# Substitutions in an antibody Fv modelled against a mycobacterial DNA-binding protein

The target was a DNA-binding protein from Mycobacterium, possibly a single domain of it.

Target sequence: MVAVLREVTAAPFANVRVDPAVTMSLLQRAAKDQATLVISYLDAAGVATQRVVAPITLRGGQLVAFDSSSGRLRDFAIHRITSVVSAHDR

Starting Fv, numbered sequentially along each chain: VH: EVQLQESGPSLVKPSQTLSLTCSVTGDSVTSNHWSWIRKFPGNKLEYMGYINFRGATYYHPSLKSRISITRDTSKNQHYLQLSSVTTEDTATYYCANDRDGYWGEGTLVTVSA VL: DIVLTQSPATLSVTPGDSVSLSCRASQSVSDELHWYQQKSHESPRLLIKYASDLESGIPSRFSGSGSGTDFTLSINSVETEDFGMYFCQQDASTLSTFGGGTKLEIK

Backbone model:
Amino acid sequence: MVAVLREVTAAPFANVRVDPAVTMSLLQRAAKDQATLVISYLDAAGVATQRVVAPITLRGGQLVAFDSSSGRLRDFAIHRITSVVSAHDR
Amino acid sequence: EVQLQESGPSLVKPSQTLSLTCSVTGDSVTSNHWSWIRKFPGNKLEYMGYINFRGATYYHPSLKSRISITRDTSKNQHYLQLSSVTTEDTATYYCANDRDGYWGEGTLVTVSA
Amino acid sequence: DIVLTQSPATLSVTPGDSVSLSCRASQSVSDELHWYQQKSHESPRLLIKYASDLESGIPSRFSGSGSGTDFTLSINSVETEDFGMYFCQQDASTLSTFGGGTKLEIK
Repeated sequence: MVAVLREVTAAPFANVRVDPAVTMSLLQRAAKDQATLVISYLDAAGVATQRVVAPITLRGGQLVAFDSSSGRLRDFAIHRITSVVSAHDR
Repeated sequence: EVQLQESGPSLVKPSQTLSLTCSVTGDSVTSNHWSWIRKFPGNKLEYMGYINFRGATYYHPSLKSRISITRDTSKNQHYLQLSSVTTEDTATYYCANDRDGYWGEGTLVTVSA
Repeated sequence: DIVLTQSPATLSVTPGDSVSLSCRASQSVSDELHWYQQKSHESPRLLIKYASDLESGIPSRFSGSGSGTDFTLSINSVETEDFGMYFCQQDASTLSTFGGGTKLEIK
């Protein structure tokens, strides 16, 4: 976990390859640790954004996370998360 | 199944405070966002504000000086208070978890002298 | 605050017609645009989340598309139970807002 997070945070956001098992593991760990992540997210129309989120829980292929830009919980489709980076600085 | 039920007065006099209660069953008030939304005559919806899962509140700017949304976790309820009401506050008031699409039945509140 | 403009205000159709309802945002809301139906004397019913994600229990004749500022709700082959008001809602910012609504009515 720590090694994976360090590798993710050391690379540009676009360098994290979306392996569903790795993505799921990182999200589950962040939810357990109450950690903040930066995710790249591709919406259904193909538009990419970056989001600062605190994962809460995962269910049904969805991530429920606190989105700091709106102050609201939001659902993200896990298969549309294209990169995950820890928010903590080096 | 999540269910929401509004309760409170249906008639309030101008300058008084409107107080409504939302009772929640099937979910915890600490596990989600809980909103108050009103529908004016003429079918206009206004998002009044919400209390998030951490207890932080967010309010419509036009209401910010008059509105308070609070919760009581032991009763699994959240509340709306709107002070200094006028006839322009006449509306059907809904409590909701709009993120998951759960709404109460709504309660019509008339502000009249 | 973010203004949502819905058009048309009223749409008169015969059951079986296919229709599209428009919602335009005054600034980008990304995919954080949701659609509600409200029939007379009922509470709003969530149809679509995040522009295009159909809610459980909603008939597949409903679909949504768009991102940013321009969004569409489509109903393929309108049924008699579909008549009523349709609202879009955004929650991309701390202040959520609703559109003015489109009334779908029988021709």

All structures and effects on binding described here were predicted by computation, not measured.

## Design 1

Heavy-chain H33Q replaced a CDR-H1 histidine that rested against target R72. The substitution was predicted to improve binding, and this design became the baseline.

Q33 stayed against R72 and added a hydrogen bond to the backbone of target L73. The backbone of light-chain D91, S93 and T94 also formed hydrogen bonds to R72, while heavy-chain D98 lost its salt bridge to it. The flexible glutamine amide probably suited the exposed backbone of this target strand better than the histidine ring did.

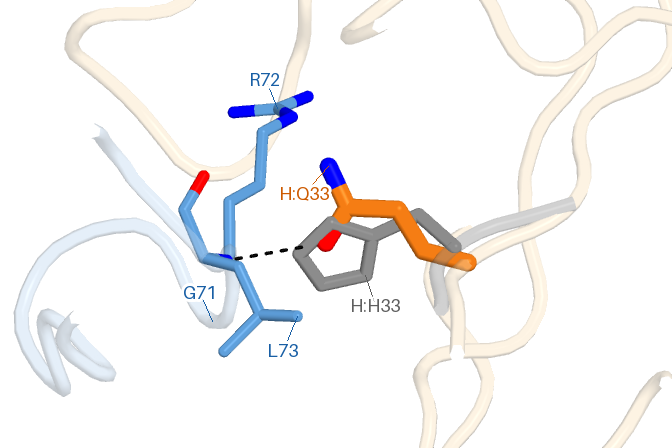
Heavy-chain H33Q beside target G71, R72 and L73, with the old side chain in gray, the new one in orange and target residues in blue. Throughout, dashed lines are the polar contacts of just the one model drawn; a bond that most other predictions lack is treated as absent in the text.

## Design 2

Heavy-chain F53T was combined with light-chain S52D. F53, in CDR-H2, had covered target I56, F66 and L73, while S52, in CDR-L2, only grazed target A44. The pair was predicted to impair binding severely and was discarded.

Of that hydrophobic patch, T53 reached only L73. D52 lay against A44 and formed a salt bridge with target R80. Replacing a large nonpolar side chain with a small polar one plausibly cost more than the new ion pair returned, although the substitutions were not separated.

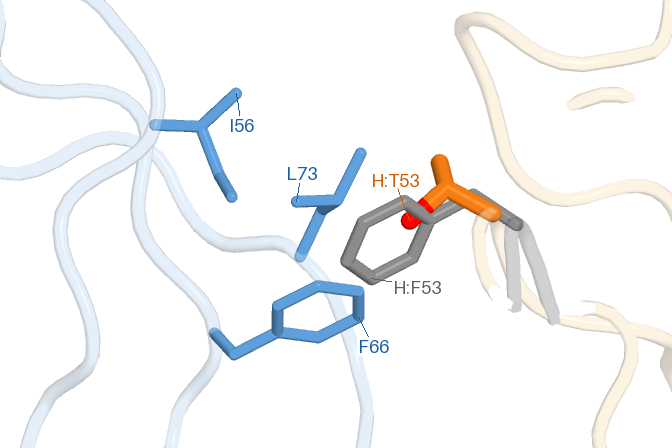
Heavy-chain F53T with target I56, F66 and L73.

## Design 3

Heavy-chain Q33T accompanied light-chain D91Y and S93P in CDR-L3. Q33 had contacted target R72 and the L73 backbone. Both light-chain residues had bonded to R72 through their backbone, and D91 also leaned against it. Predicted binding was greatly impaired, so the baseline stood.

T33 still touched R72 but made no bond to L73. Y91 preserved the contacts of D91, whereas P93 lost its bond and merely skimmed target S69 and S70. Threonine may have been too short, and proline may have constrained the loop.

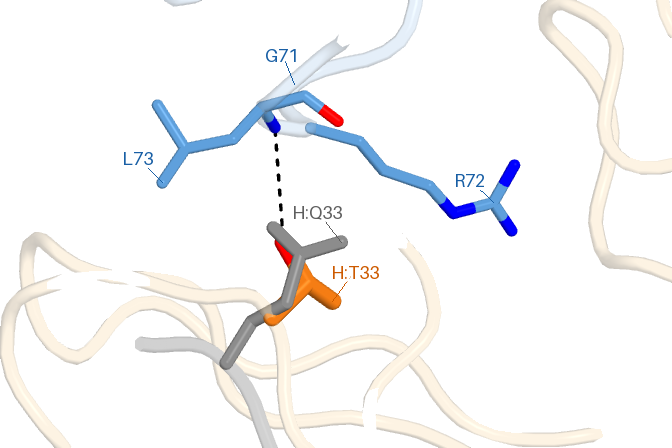
Heavy-chain Q33T with target G71, R72 and L73.

## Design 4

Heavy-chain R54Y, in CDR-H2, was paired with light-chain T94K, in CDR-L3. R54 had lain against target F66, and T94 had touched target S70 and bonded to R72 through its backbone. Together they were predicted to improve binding, and both entered the baseline.

Y54 remained against F66, which heavy-chain F53 no longer touched. K94 retained the threonine's contacts and added a hydrogen bond to the backbone of target S68. An aromatic partner for F66, the longer reach of lysine, or both could explain the gain.

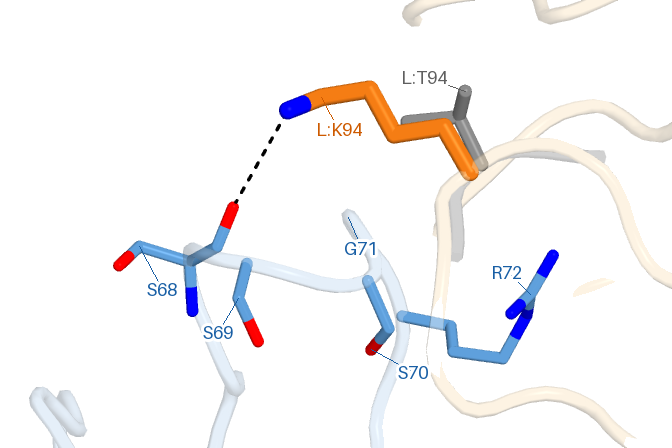
Light-chain T94K with target S68, S69, S70, G71 and R72.

## Design 5

Heavy-chain Q33R replaced the glutamine that nestled against target R72 and L73 and bonded to the L73 backbone. On its own, this was predicted to impair binding sharply, and Q33 was retained.

R33 bonded to the backbone of target S70 instead and brought its positive charge close to R72. Heavy-chain Y50 lost its hydrogen bonds to target G71 and R72. Heavy-chain N32 took over the bond to L73, but this apparently could not offset the repulsion and the disturbed neighboring contacts.

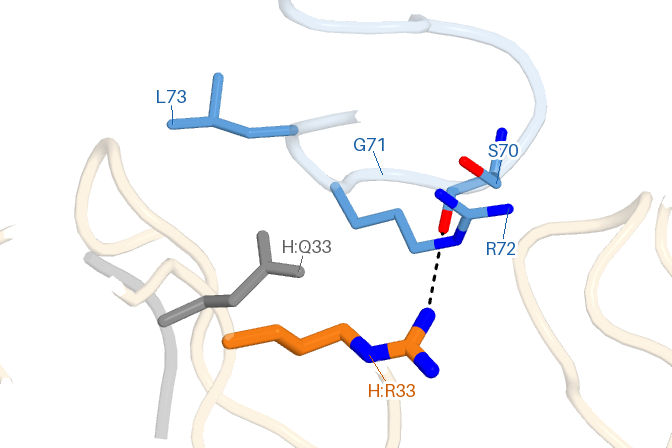
Heavy-chain Q33R with target S70, G71, R72 and L73.

## Design 6

Heavy-chain S31T and Q33R were introduced with light-chain D53N. Q33 had engaged target R72 and L73, whereas S31 (CDR-H1) and D53 (CDR-L2) only brushed target L73 and R80, respectively. The combination was predicted to impair binding heavily and was not kept.

Neither T31 nor N53 held a steady contact. R33 again sat beside R72, and heavy-chain R99 now also approached that positive charge. Light-chain D91 gained a salt bridge to R72, but Q33R alone had been highly unfavorable and probably accounted for much of the loss.

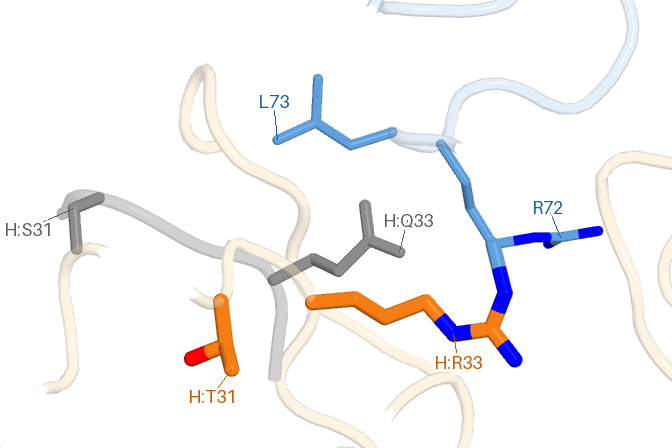
Heavy-chain Q33R and S31T with target R72 and L73.

## Design 7

Heavy-chain N52D was tested with light-chain D31S. N52, in CDR-H2, had bonded to the backbone of target G71. D31, in CDR-L1, had formed salt bridges with target R51 and R74 while lying against the like-charged target D43. Predicted binding was essentially unchanged, and neither substitution was adopted.

D52 exchanged the G71 bond for contact with target F66. S31 still touched D43 and hydrogen-bonded to R74. Relief of repulsion from D43 may have balanced the lost salt bridges.

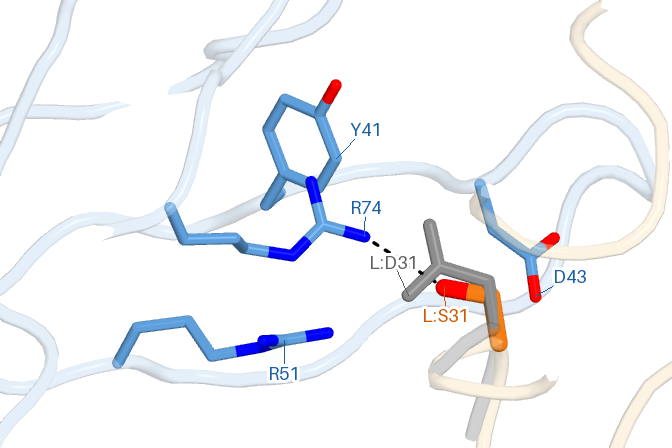
Light-chain D31S with target Y41, D43, R51 and R74.

## Design 8

Heavy-chain N32D and Y50E were combined with light-chain S93N. N32, in CDR-H1, had only marginal contact with target L73. Y50, in CDR-H2, had lain along target G71 and R72, hydrogen-bonding to R72 and to the S70 and G71 backbone. S93 had bonded to R72 through its own backbone. This set was predicted to improve binding and was carried forward as the baseline.

E50 gave up the bonds to the target backbone but formed a salt bridge with R72. D32 had no steady contact, and N93 kept the serine's bond. Charge pairing with R72 was the likeliest benefit, although no design isolated Y50E.

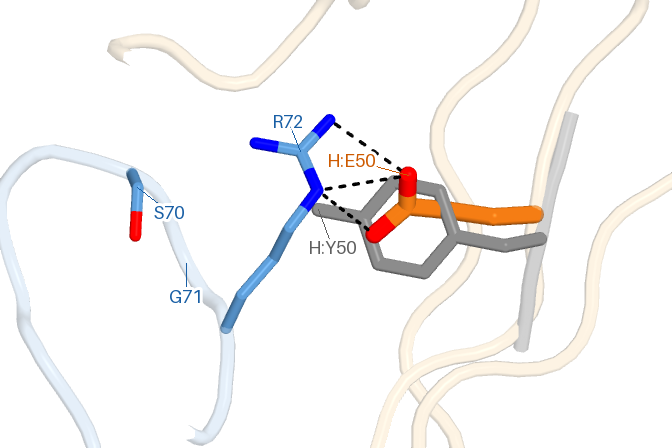
Heavy-chain Y50E with target S70, G71 and R72.

## Design 9

Heavy-chain F53I and R99M were made alongside light-chain Y50R. F53 had contacted target I56 and L73. R99, in CDR-H3, had stretched across target V64 and L73 and formed a salt bridge with D75. Light-chain Y50, in CDR-L2, had rested on target R74. The trio was predicted to impair binding, leaving the baseline in place.

I53 touched F66 and L73, and M99 lay along L73, R74 and D75 without an ion pair. R50 took over the salt bridge to D75 but came close to the positive R74, which exchanged its salt bridge with light-chain D31 for one with light-chain D91. This rearrangement of charges may have caused the loss.

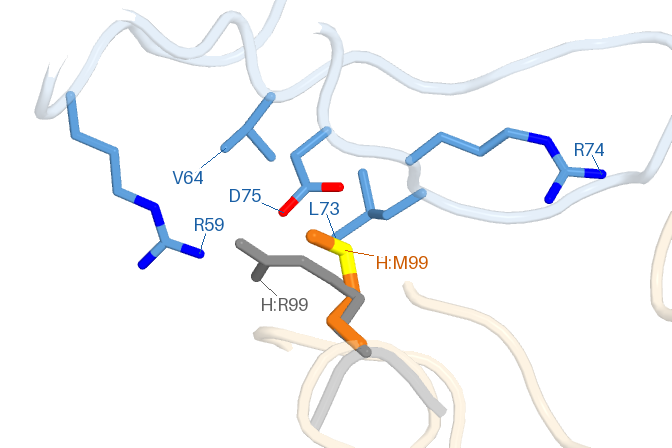
Heavy-chain R99M with target R59, V64, L73, R74 and D75.

## Design 10

Heavy-chain F53I alone replaced the ring that met target I56 and L73. It was predicted to leave binding about the same, and F53 was kept.

I53 contacted F66 and L73, suggesting that a sizable aliphatic side chain could also cover this patch. The impairment in design 9 therefore probably involved its other substitutions.

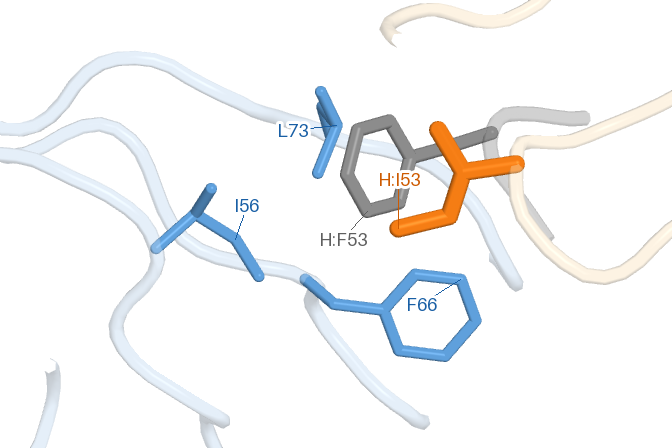
Heavy-chain F53I with target I56, F66 and L73.

## Design 11

Heavy-chain R99E was combined with light-chain S30E and E32L in CDR-L1. R99 had touched target V64 and L73 and paired with D75, and S30 had hydrogen-bonded to target R51. E32 had formed salt bridges with target R51 and R74, resting on the latter near the like-charged D67. A severe impairment of binding was predicted, and the design was dropped.

The complex could not be modelled reliably, so no new contacts were assigned. On chemical grounds, E99 would be expected to repel D75, and L32 could not pair with either arginine.

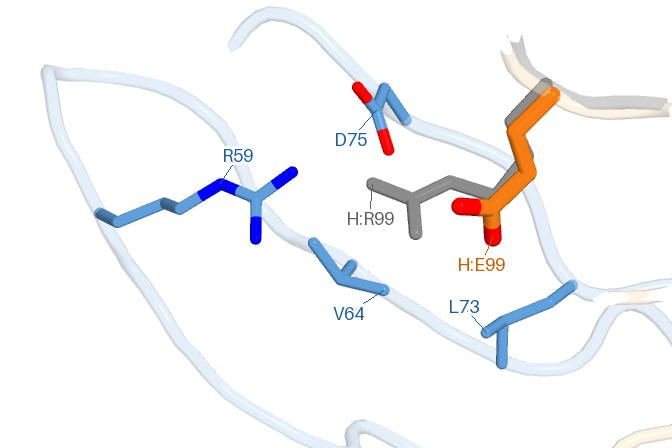
Heavy-chain R99E, with the variant superimposed on the earlier design's pose, beside target R59, V64, L73 and D75.

## Design 12

Heavy-chain N52D and F53I altered adjacent CDR-H2 residues. N52 had bonded to the target G71 backbone, and F53 had touched target I56 and L73. The pair was predicted to impair binding and was set aside.

D52 made no steady contact, and I53 reached only I56. Heavy-chain Y54 and Y58 lost contact with target F66 and G71, respectively. Because F53I alone was neutral, N52D appeared harmful in this setting. It had been tolerated alongside light-chain D31S in design 7, so its cost may have depended on I53 or on the acidic residues since added at heavy-chain positions 32 and 50.

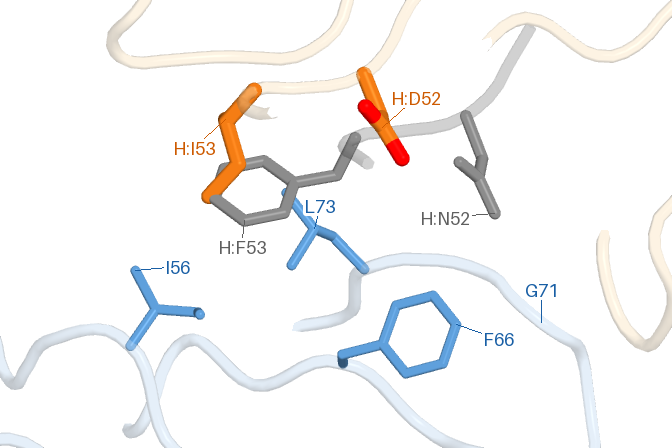
Heavy-chain F53I and N52D with target I56, F66, G71 and L73.

## Design 13

Heavy-chain F53W and R99Y were joined by light-chain A92Q. F53 had met target I56 and L73, and R99 had contacted target V64, L73 and D75. A92, in CDR-L3, lay at the fringe of target S69 and S70. These substitutions were predicted to impair binding markedly, and none was retained.

W53 touched F66 and L73, while Q92 remained peripheral. Y99 lay against L73 and R74 and hydrogen-bonded to target R59, but the D75 salt bridge disappeared. Heavy-chain Q33 also lost its hold on L73, perhaps because the bulkier rings crowded that residue.

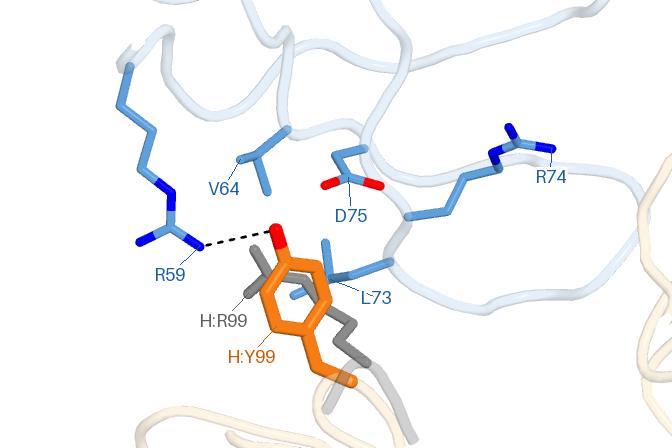
Heavy-chain R99Y with target R59, V64, L73, R74 and D75.

## Design 14

Heavy-chain Q33V removed the amide that bonded to the target L73 backbone, shortening a side chain that also touched R72. This single change was predicted to impair binding strongly, so the baseline was unaltered.

V33 had no stable contact with the target, and heavy-chain N52 and Y58 lost their contacts with target G71. Taken with the histidine, threonine and arginine variants, this suggested that the position needed both the reach and the neutral amide of glutamine.

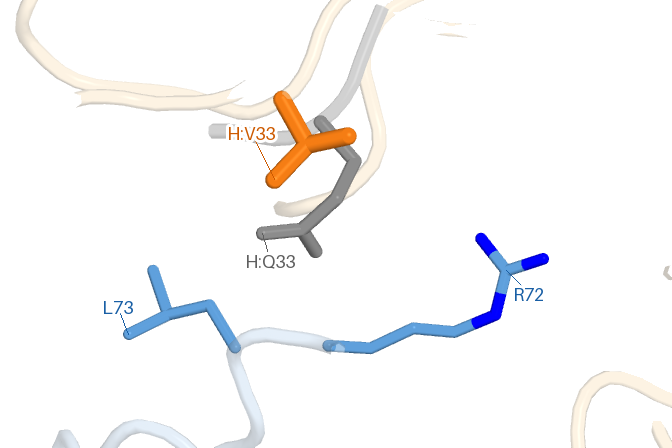
Heavy-chain Q33V with target R72 and L73.

## Design 15

Heavy-chain Y58F removed the hydroxyl from a CDR-H2 ring lying against target G71. No appreciable change in binding was predicted, and Y58 stayed.

F58 made the same contact, so the hydroxyl appeared dispensable.

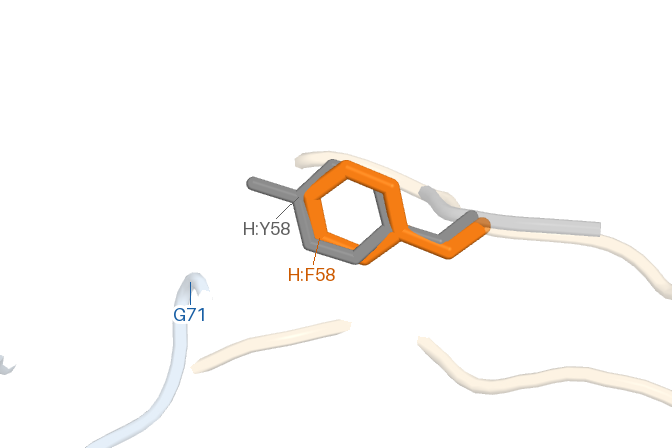
Heavy-chain Y58F with target G71.

## Design 16

Heavy-chain Y58P was paired with light-chain L95F. Y58 had touched target G71, and L95, in CDR-L3, scarcely reached target R72. The design was predicted to bind much like the baseline, which was kept.

P58 had no steady contact, and F95 remained marginal to R72. The ring contact with G71 seemed to contribute little, unless F95 compensated in a way the contacts did not reveal.

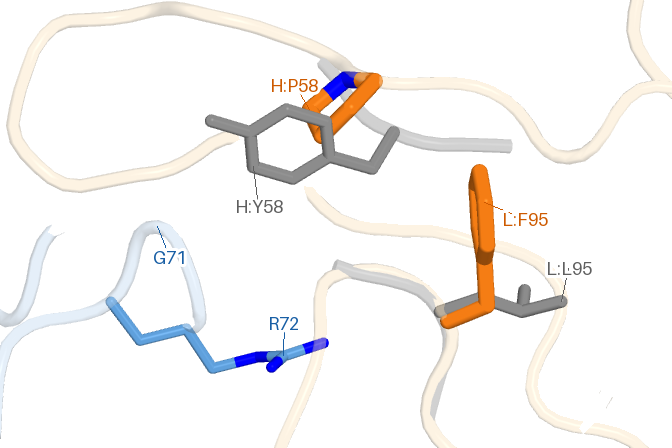
Heavy-chain Y58P and light-chain L95F with target G71 and R72.

## Design 17

Light-chain N93Y replaced a residue whose backbone bonded to target R72. The predicted effect on binding was negligible, and N93 was retained.

Y93 lost that bond and only grazed target S69, S70 and R72. The bond thus appeared nonessential, possibly because other residues still held R72.

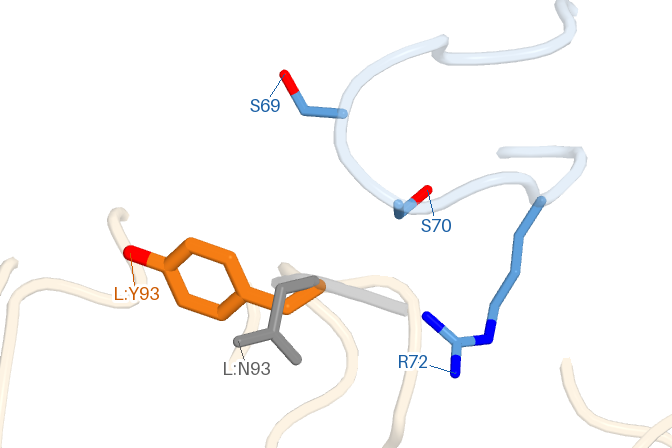
Light-chain N93Y with target S69, S70 and R72.

## Overall best design

Design 8 was the best overall, carrying heavy-chain N32D, H33Q, Y50E and R54Y and light-chain S93N and T94K. Its interface was modelled with confidence, and these substitutions together were predicted to improve binding greatly over the starting Fv.

Final sequence: VH: EVQLQESGPSLVKPSQTLSLTCSVTGDSVTSDQWSWIRKFPGNKLEYMGEINFYGATYYHPSLKSRISITRDTSKNQHYLQLSSVTTEDTATYYCANDRDGYWGEGTLVTVSA VL: DIVLTQSPATLSVTPGDSVSLSCRASQSVSDELHWYQQKSHESPRLLIKYASDLESGIPSRFSGSGSGTDFTLSINSVETEDFGMYFCQQDANKLSTFGGGTKLEIK

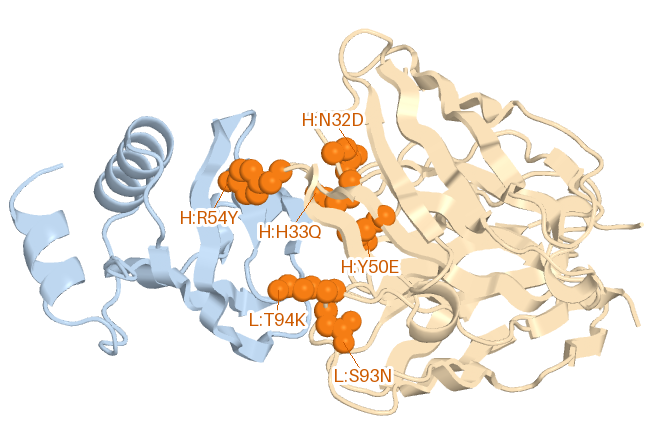
The whole final complex, with the target in pale blue, the binder in pale orange and side chains that differ from the start as orange spheres.

## What the predictions favored

The predictions favored close, complementary contact with the target strand from R72 to D75. The clearest preference was for glutamine at heavy-chain 33, bonding to the L73 backbone. Target R72 was well served by an acidic partner at heavy-chain 50 and by the CDR-L3 backbone.

The target patch of I56, F66 and L73 suited phenylalanine or isoleucine at heavy-chain 53, with tyrosine at 54 beside it. Arginine at heavy-chain 99 offered both a long nonpolar stem for target V64 and L73 and a charge for D75. Every design replacing it fared worse, though always with other substitutions present. Target R51 and R74 were met by light-chain D31 and E32, although serine at 31 was tolerated in one combination. Heavy-chain 58 and light-chain 93 and 95 appeared comparatively permissive.

The predictions argued against short or positively charged side chains at heavy-chain 33. Less directly, they disfavored a small polar residue at heavy-chain 53, aspartate at 52 next to isoleucine at 53, added positive charge beside target R74, and removal of the charged partners of target R51, R74 and D75.